A loop glycine, with no side chain to shield its backbone, lay among helices rich in acidic residues at the site explored here. The target was an Rrf2 family transcriptional regulator from Hyphomicrobiales, possibly just one domain of it, and the binder was a nanobody. All structures and binding effects below were computed, and none was measured in an experiment.

Target sequence: MRLNAATNGALRILMACRNDRPLTMPEMTRQLGLTQALVIKTCNELMQAGVLVGQRGRGGGYRLARPASGIGALEIIDLFEAKENLFPCRVGESGECRILSLCKLRRACEKAHAAFRGELELLTVADLALDLGAGDA

Starting nanobody, numbered sequentially rather than by an antibody scheme: QVQLQESGGGLVQAGGSLRLSCAGSGRILDSYPAAWFRQAPGKEREFVSSIFMKSGRTVYRDSVKGRFTIARDNAANAVYLQMNSLKPEDTAVYYCAAFYSSSGKLYWGQGTQVTVSS

The predicted pose of the binder on its target:
Amino acid sequence: MRLNAATNGALRILMACRNDRPLTMPEMTRQLGLTQALVIKTCNELMQAGVLVGQRGRGGGYRLARPASGIGALEIIDLFEAKENLFPCRVGESGECRILSLCKLRRACEKAHAAFRGELELLTVADLALDLGAGDA
Amino acid sequence: QVQLQESGGGLVQAGGSLRLSCAGSGRILDSYPAAWFRQAPGKEREFVSSIFMKSGRTVYRDSVKGRFTIARDNAANAVYLQMNSLKPEDTAVYYCAAFYSSSGKLYWGQGTQVTVSS
């Protein structure tokens, strides 16, 4: 599975965030290895989705808007990942796919994708945060 | 297309109950949690409750735990918040947030006012 930089950054931020203490910009850039531009963009998206809330005042930062156990891993992944077909069956401008006769392969890939997503539907930010002994590699 | 709409708000005396609904003409996606938030005048919007639509797992803000119940009704394509033992501190505009089938995007409702008098 290949996650883009925004998705990876969002998950790092959320695994480090707490409900009771803001995660500041220096913490995100220095400790999580994220650029300031990526942090700003990613946190804005997370705030719009009701996942983070900004902290006012000197020091600033972000904290979780919901308990970590109430934030699904899949909703974060889908917030930042493009929703394109796994099987590159290009549909023309008229909405027709010229190789739909290959539907067995497409259906098998879609079924595998649905199973993968089914596993992610069970995971929360709290599940990921509890395993914080691991490195970011 | 009809968007998400909250309903069921109103004025109620302390100790009373209200049932909020969040529904629309489209389909709420069940791969993601749905949630209720609230905002009192002059305060920031705060989390109230969420439900993981497939597993049924629920999460509550501590101050409402035991008094509020979030639920989903598959037949009605709706999410509910049953609010019991209401307190003046629960006075706020209540917002529903859920993922809608037509776009796969997170939608917020317009809000419903809940006023609890003492």

That glycine was the target's G70. Each trial added substitutions to the running best, initially the starting nanobody, and was compared with it.

Trial 1 made Y32F/F52T. The binder's Y32, in CDR1, packed against the target's L74, E75 and D78 and hydrogen-bonded to D78 and R117, while F52, in CDR2, lay on the target's G70, G72 and T124. Bearing these substitutions, the binder was predicted to bind far less strongly. No reliable pose emerged, and the loss of a hydroxyl could not be separated from the loss of a ring.

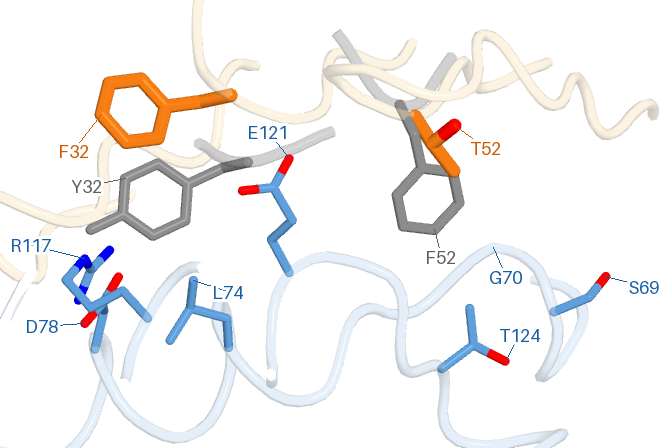
Y32F/F52T near the target's G70, L74, D78, R117 and T124, with old side chains gray, new ones orange and target residues blue. Only one of the repeated predictions is pictured each time, with dashes for its possible hydrogen bonds; the text goes by what most predictions agree on, which may be fewer bonds.

Trial 2 tried S31A/F52Y, changing the same phenylalanine along with a CDR1 serine that touched and hydrogen-bonded to the target's E121. The sequence containing S31A/F52Y bound much more loosely in the prediction. Its placement was uncertain, and either substitution could have been responsible.

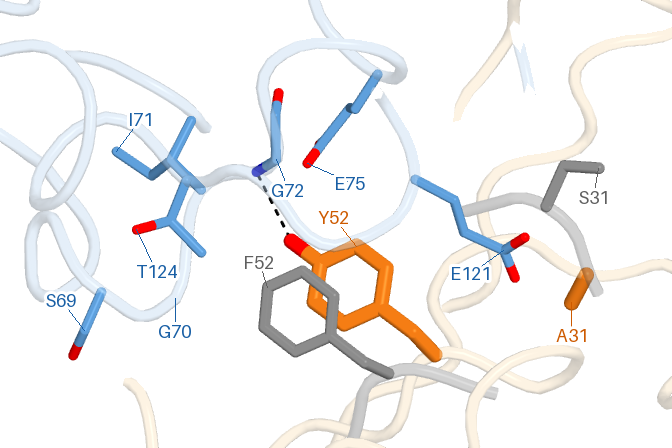
S31A/F52Y with the target's G70, G72, E75, E121 and T124.

Trial 3 introduced F52L alone, over the target's G70, G72 and T124. Our model estimated that it diminished binding sharply, and gave no dependable pose. Glycines leave backbone exposed for a flat ring to rest on, and a shorter, branched leucine may have covered it poorly.

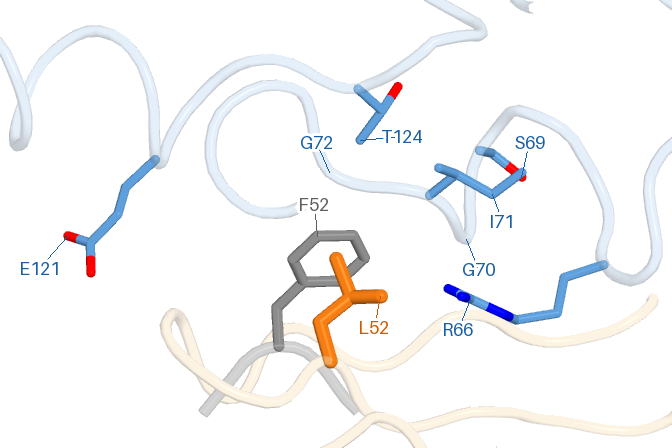
F52L beside the target's G70, G72 and T124.

Trial 4 combined K54L/L106V. The binder's K54, in CDR2, packed against the target's E121 and formed a salt bridge with it, and L106, in CDR3, rested on the target's A49. The variant was predicted to be strongly affinity-lowering. The complex could not be modelled with confidence. Losing the charge pair was a plausible cause, although it was not tested separately.

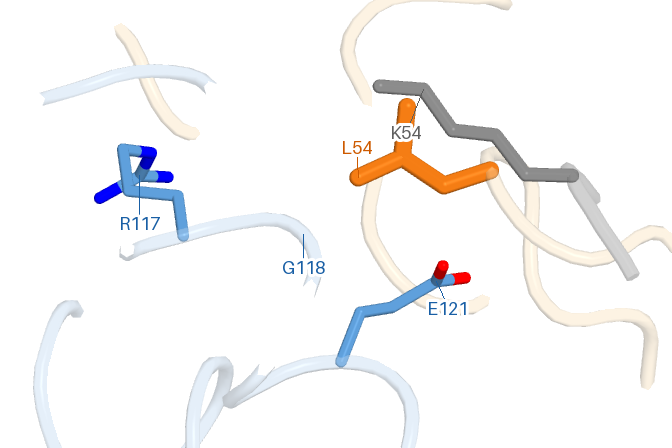
K54L near the target's R117, G118 and E121.

Trial 5 made F52Y by itself, adding a hydroxyl to the ring that covered the target's glycines. Predicted binding suffered badly, with no trustworthy pose. The hydroxyl perhaps lacked room or a partner, and this substitution alone could have accounted for trial 2.

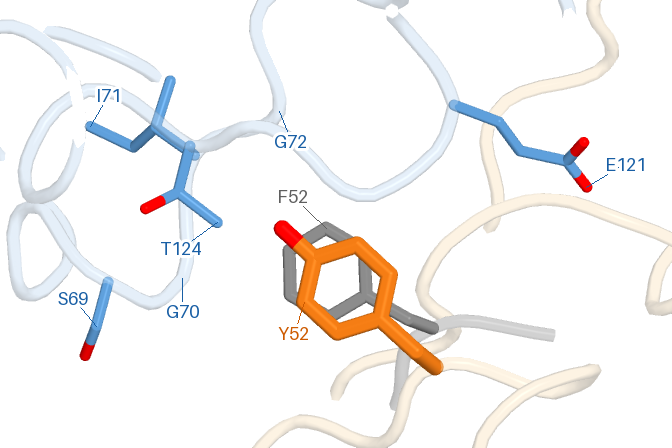
F52Y beside the target's G70, G72 and T124.

Trial 6 paired P33Y/V59L. The binder's P33, in CDR1, touched the target's E75, and V59, in CDR2, touched P67 and G70. Carrying both, the binder was impaired in predicted binding relative to the running best. Y33 hydrogen-bonded to the target's R66 and E75, and L59 shifted onto S69. Meanwhile the binder's S31 left E121, and Y32 traded its hydrogen bond to D78 for one to the E121 backbone. The larger side chains may have displaced their neighbours, offsetting the new bonds.

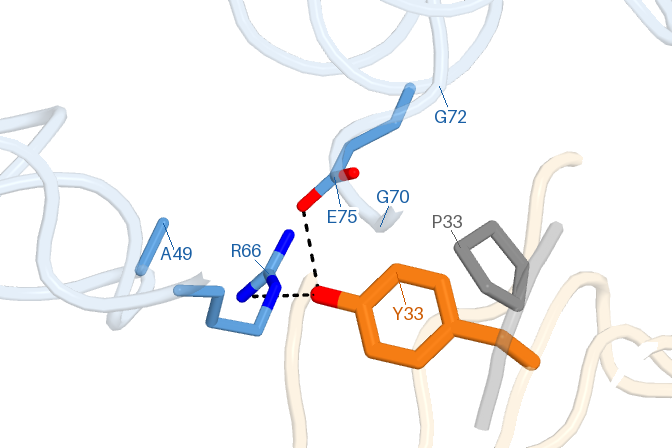
P33Y with the target's R66, G70 and E75.

Trial 7 tested F52M/G104V, replacing the ring over the target's glycines and a CDR3 glycine that grazed the target's K83. With these substitutions, the binder was expected to bind with about unchanged strength, and the running best was kept. M52 held the target's G72 and T124 but not G70, and V104 packed against D78. The binder's R57 also gained a salt bridge to D127 and a hydrogen bond to the L122 backbone. Flexible methionine may have partly stood in for the ring, or the added contacts may have masked a loss.

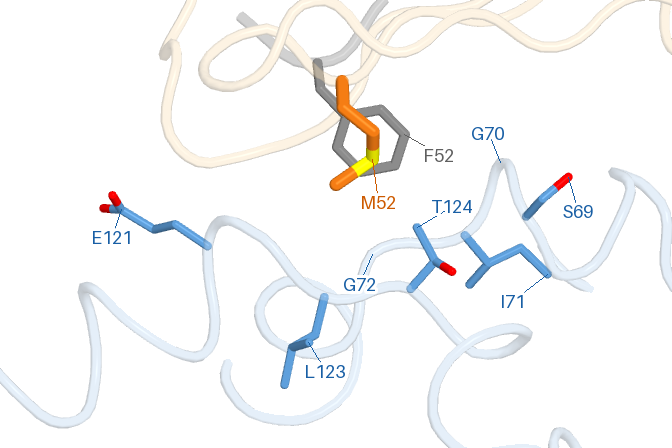
F52M near the target's G70, G72 and T124.

Trial 8 made Y32W, at the tyrosine that lay along the target's L74, E75 and D78 and bonded to D78 and R117. The sequence containing it was computed to bind far more loosely. No convincing pose was found. The bulkier indole probably could not reproduce the tyrosine's fit.

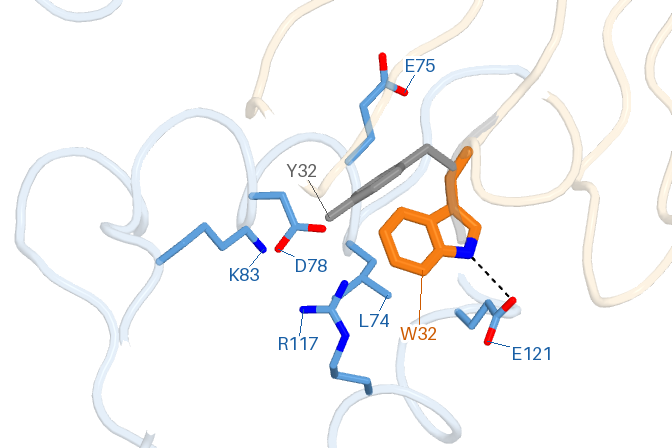
Y32W among the target's L74, E75, D78 and R117.

Trial 9 introduced F99L in CDR3, where the phenylalanine packed against the target's E75. Our model estimated that F99L diminished binding, and left the pose uncertain. Even a glutamate offers nonpolar carbons along its side chain, which the broader ring may have covered better.

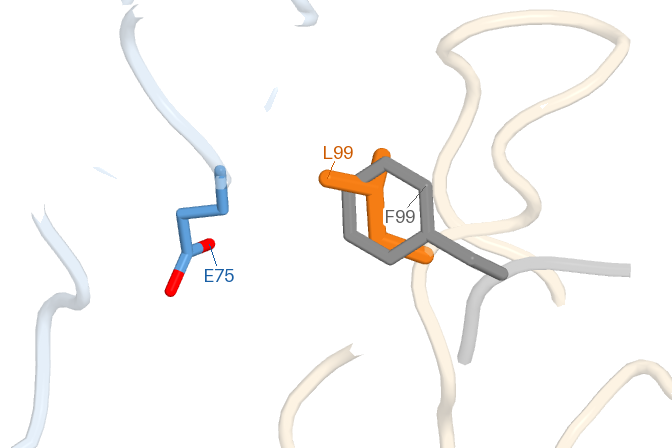
F99L beside the target's E75.

Trial 10 made S50L in CDR2, where the serine only brushed the target's G70. The variant was predicted to be affinity-enhancing and became the running best. L50 now packed against G70, and the binder's F99 reached D78, although S31 lost E121 and W108 lost its packing on the target's G50. Leucine likely filled space over the exposed backbone that serine had left open.

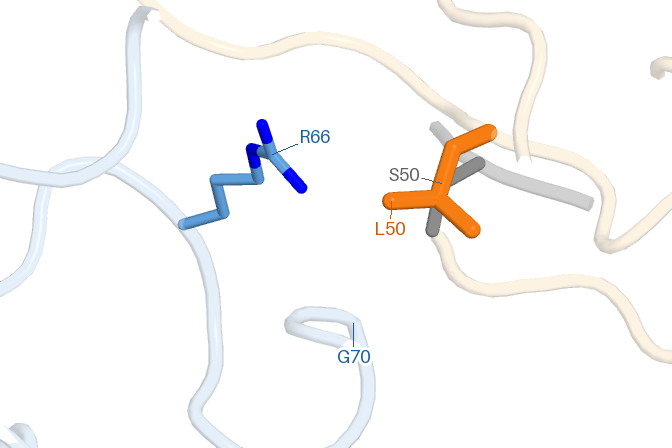
S50L with the target's R66 and G70.

Trial 11 added S101M in CDR3. The serine hydrogen-bonded to the target's D78 and, through backbone, to K83. Here, modelled binding suffered. M101 packed against D78 but kept neither bond, and the binder's F37 lost the target's R66. A carboxylate was presumably better served by a hydroxyl than by a nonpolar neighbour.

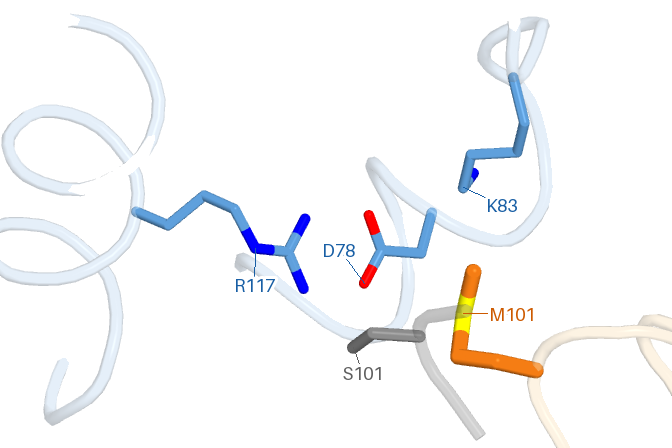
S101M near the target's D78, K83 and R117.

Trial 12 combined A34V/M53F, in CDR1 and CDR2, where neither residue touched the target consistently. Carrying them, the binder was severely impaired in predicted binding against the running best. The new residues made no lasting contact either, and the binder's F37 slipped off R66. The contacts did not explain so large a drop.

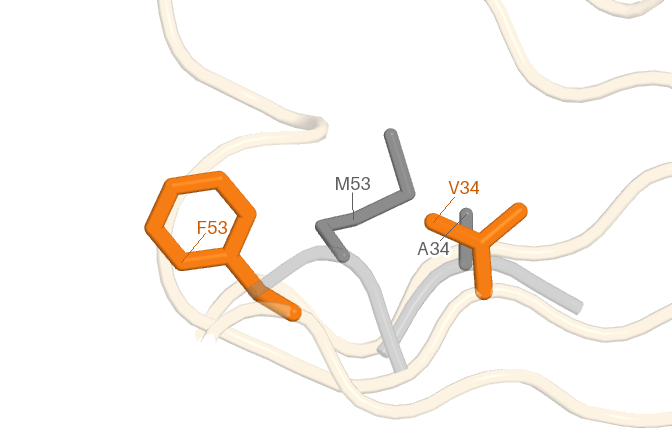
A34V/M53F, with no target residue near enough to draw.

Trial 13 made F52T alone, with the ring now resting on the target's G70 and T124. Bearing it, the binder was predicted to bind far less strongly, and no clear pose formed. Threonine was probably too short to cover this patch. That also meant trial 1 could not be read as evidence against Y32F.

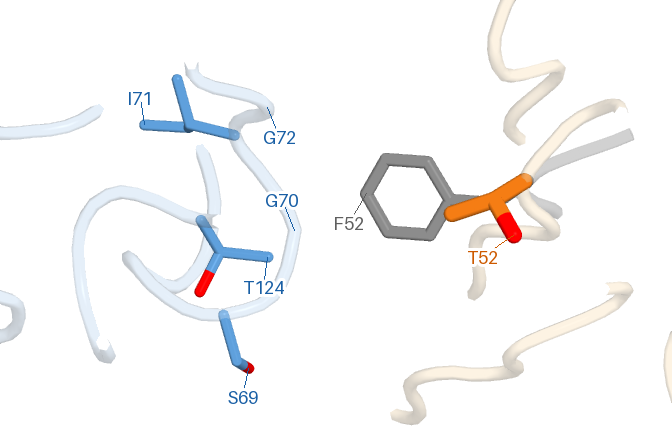
F52T beside the target's G70, G72 and T124.

Trial 14 paired A34V/L106V, at the alanine that had no stable target contact and the leucine on the target's A49. This sequence bound more tightly in the model and became the running best. V34 remained out of contact, and V106 kept A49. The binder's F99 moved from E75 and D78 to G50 and R66, F37 lost R66, and R57 bonded to the L122 backbone. A small repositioning may have helped, but neither substitution could be credited alone. Their success together cast suspicion on their earlier partners, K54L and M53F.

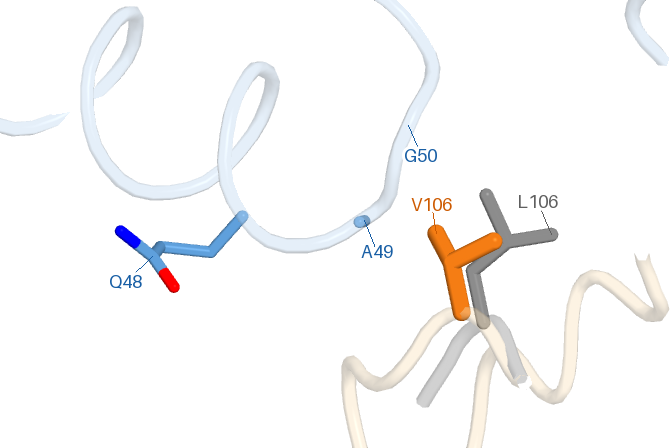
L106V with the target's Q48, A49 and G50, the old binder laid onto the new pose.

Trial 15 tried P33L/S103D. The proline touched the target's E75, and the CDR3 serine had no consistent contact. Our model estimated that the pair boosted binding, so it was carried forward. L33 only skimmed the target's R66, G70 and E75, and D103 made no lasting contact. Elsewhere, the binder's Y32 gained G72, F37 gained G50, R57 switched to the S69 backbone, and F99 left G50 and R66. Any benefit was probably indirect, and the contacts did not reveal which substitution supplied it.

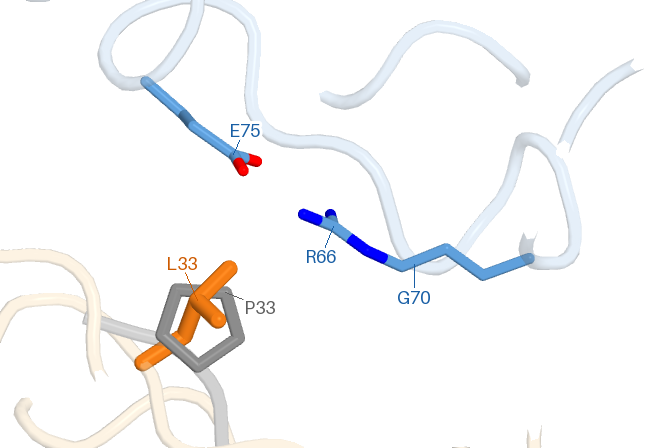
P33L near the target's R66, G70 and E75.

The best design overall carried P33L/A34V/S50L/S103D/L106V. It had a confidently modelled interface and was predicted to bind far better than the start.

Final nanobody: QVQLQESGGGLVQAGGSLRLSCAGSGRILDSYLVAWFRQAPGKEREFVSLIFMKSGRTVYRDSVKGRFTIARDNAANAVYLQMNSLKPEDTAVYYCAAFYSSDGKVYWGQGTQVTVSS

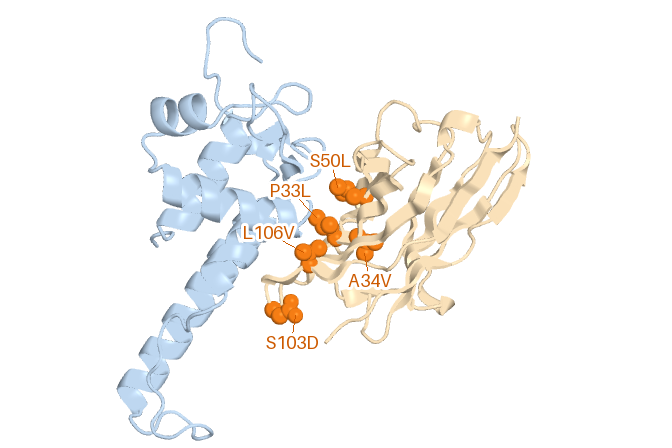
The final complex, with the target pale blue, the binder pale orange and the substituted side chains as orange spheres.

For this target, the predictions favored nonpolar cover over the G70 loop, supplied by the binder's L50 and F52. Along the target's acidic helix, they favored Y32 against L74 and E75, F99 against E75, D78 and L79, and a small hydrogen-bond donor, S101, for D78. The binder's K54 by E121 seemed worth keeping, and valine at 106 sufficed for A49. Untested framework contacts completed the modelled interface: F37 and W108 on the target's G50, F47 on R66 and P67, and E44 paired with R63.

The predictions argued against leucine, threonine or tyrosine at binder position 52, where only methionine, accompanied by G104V, held level. They also disfavored tryptophan at 32, leucine at 99, methionine at 101 and, less certainly, K54L, M53F and the pair P33Y/V59L.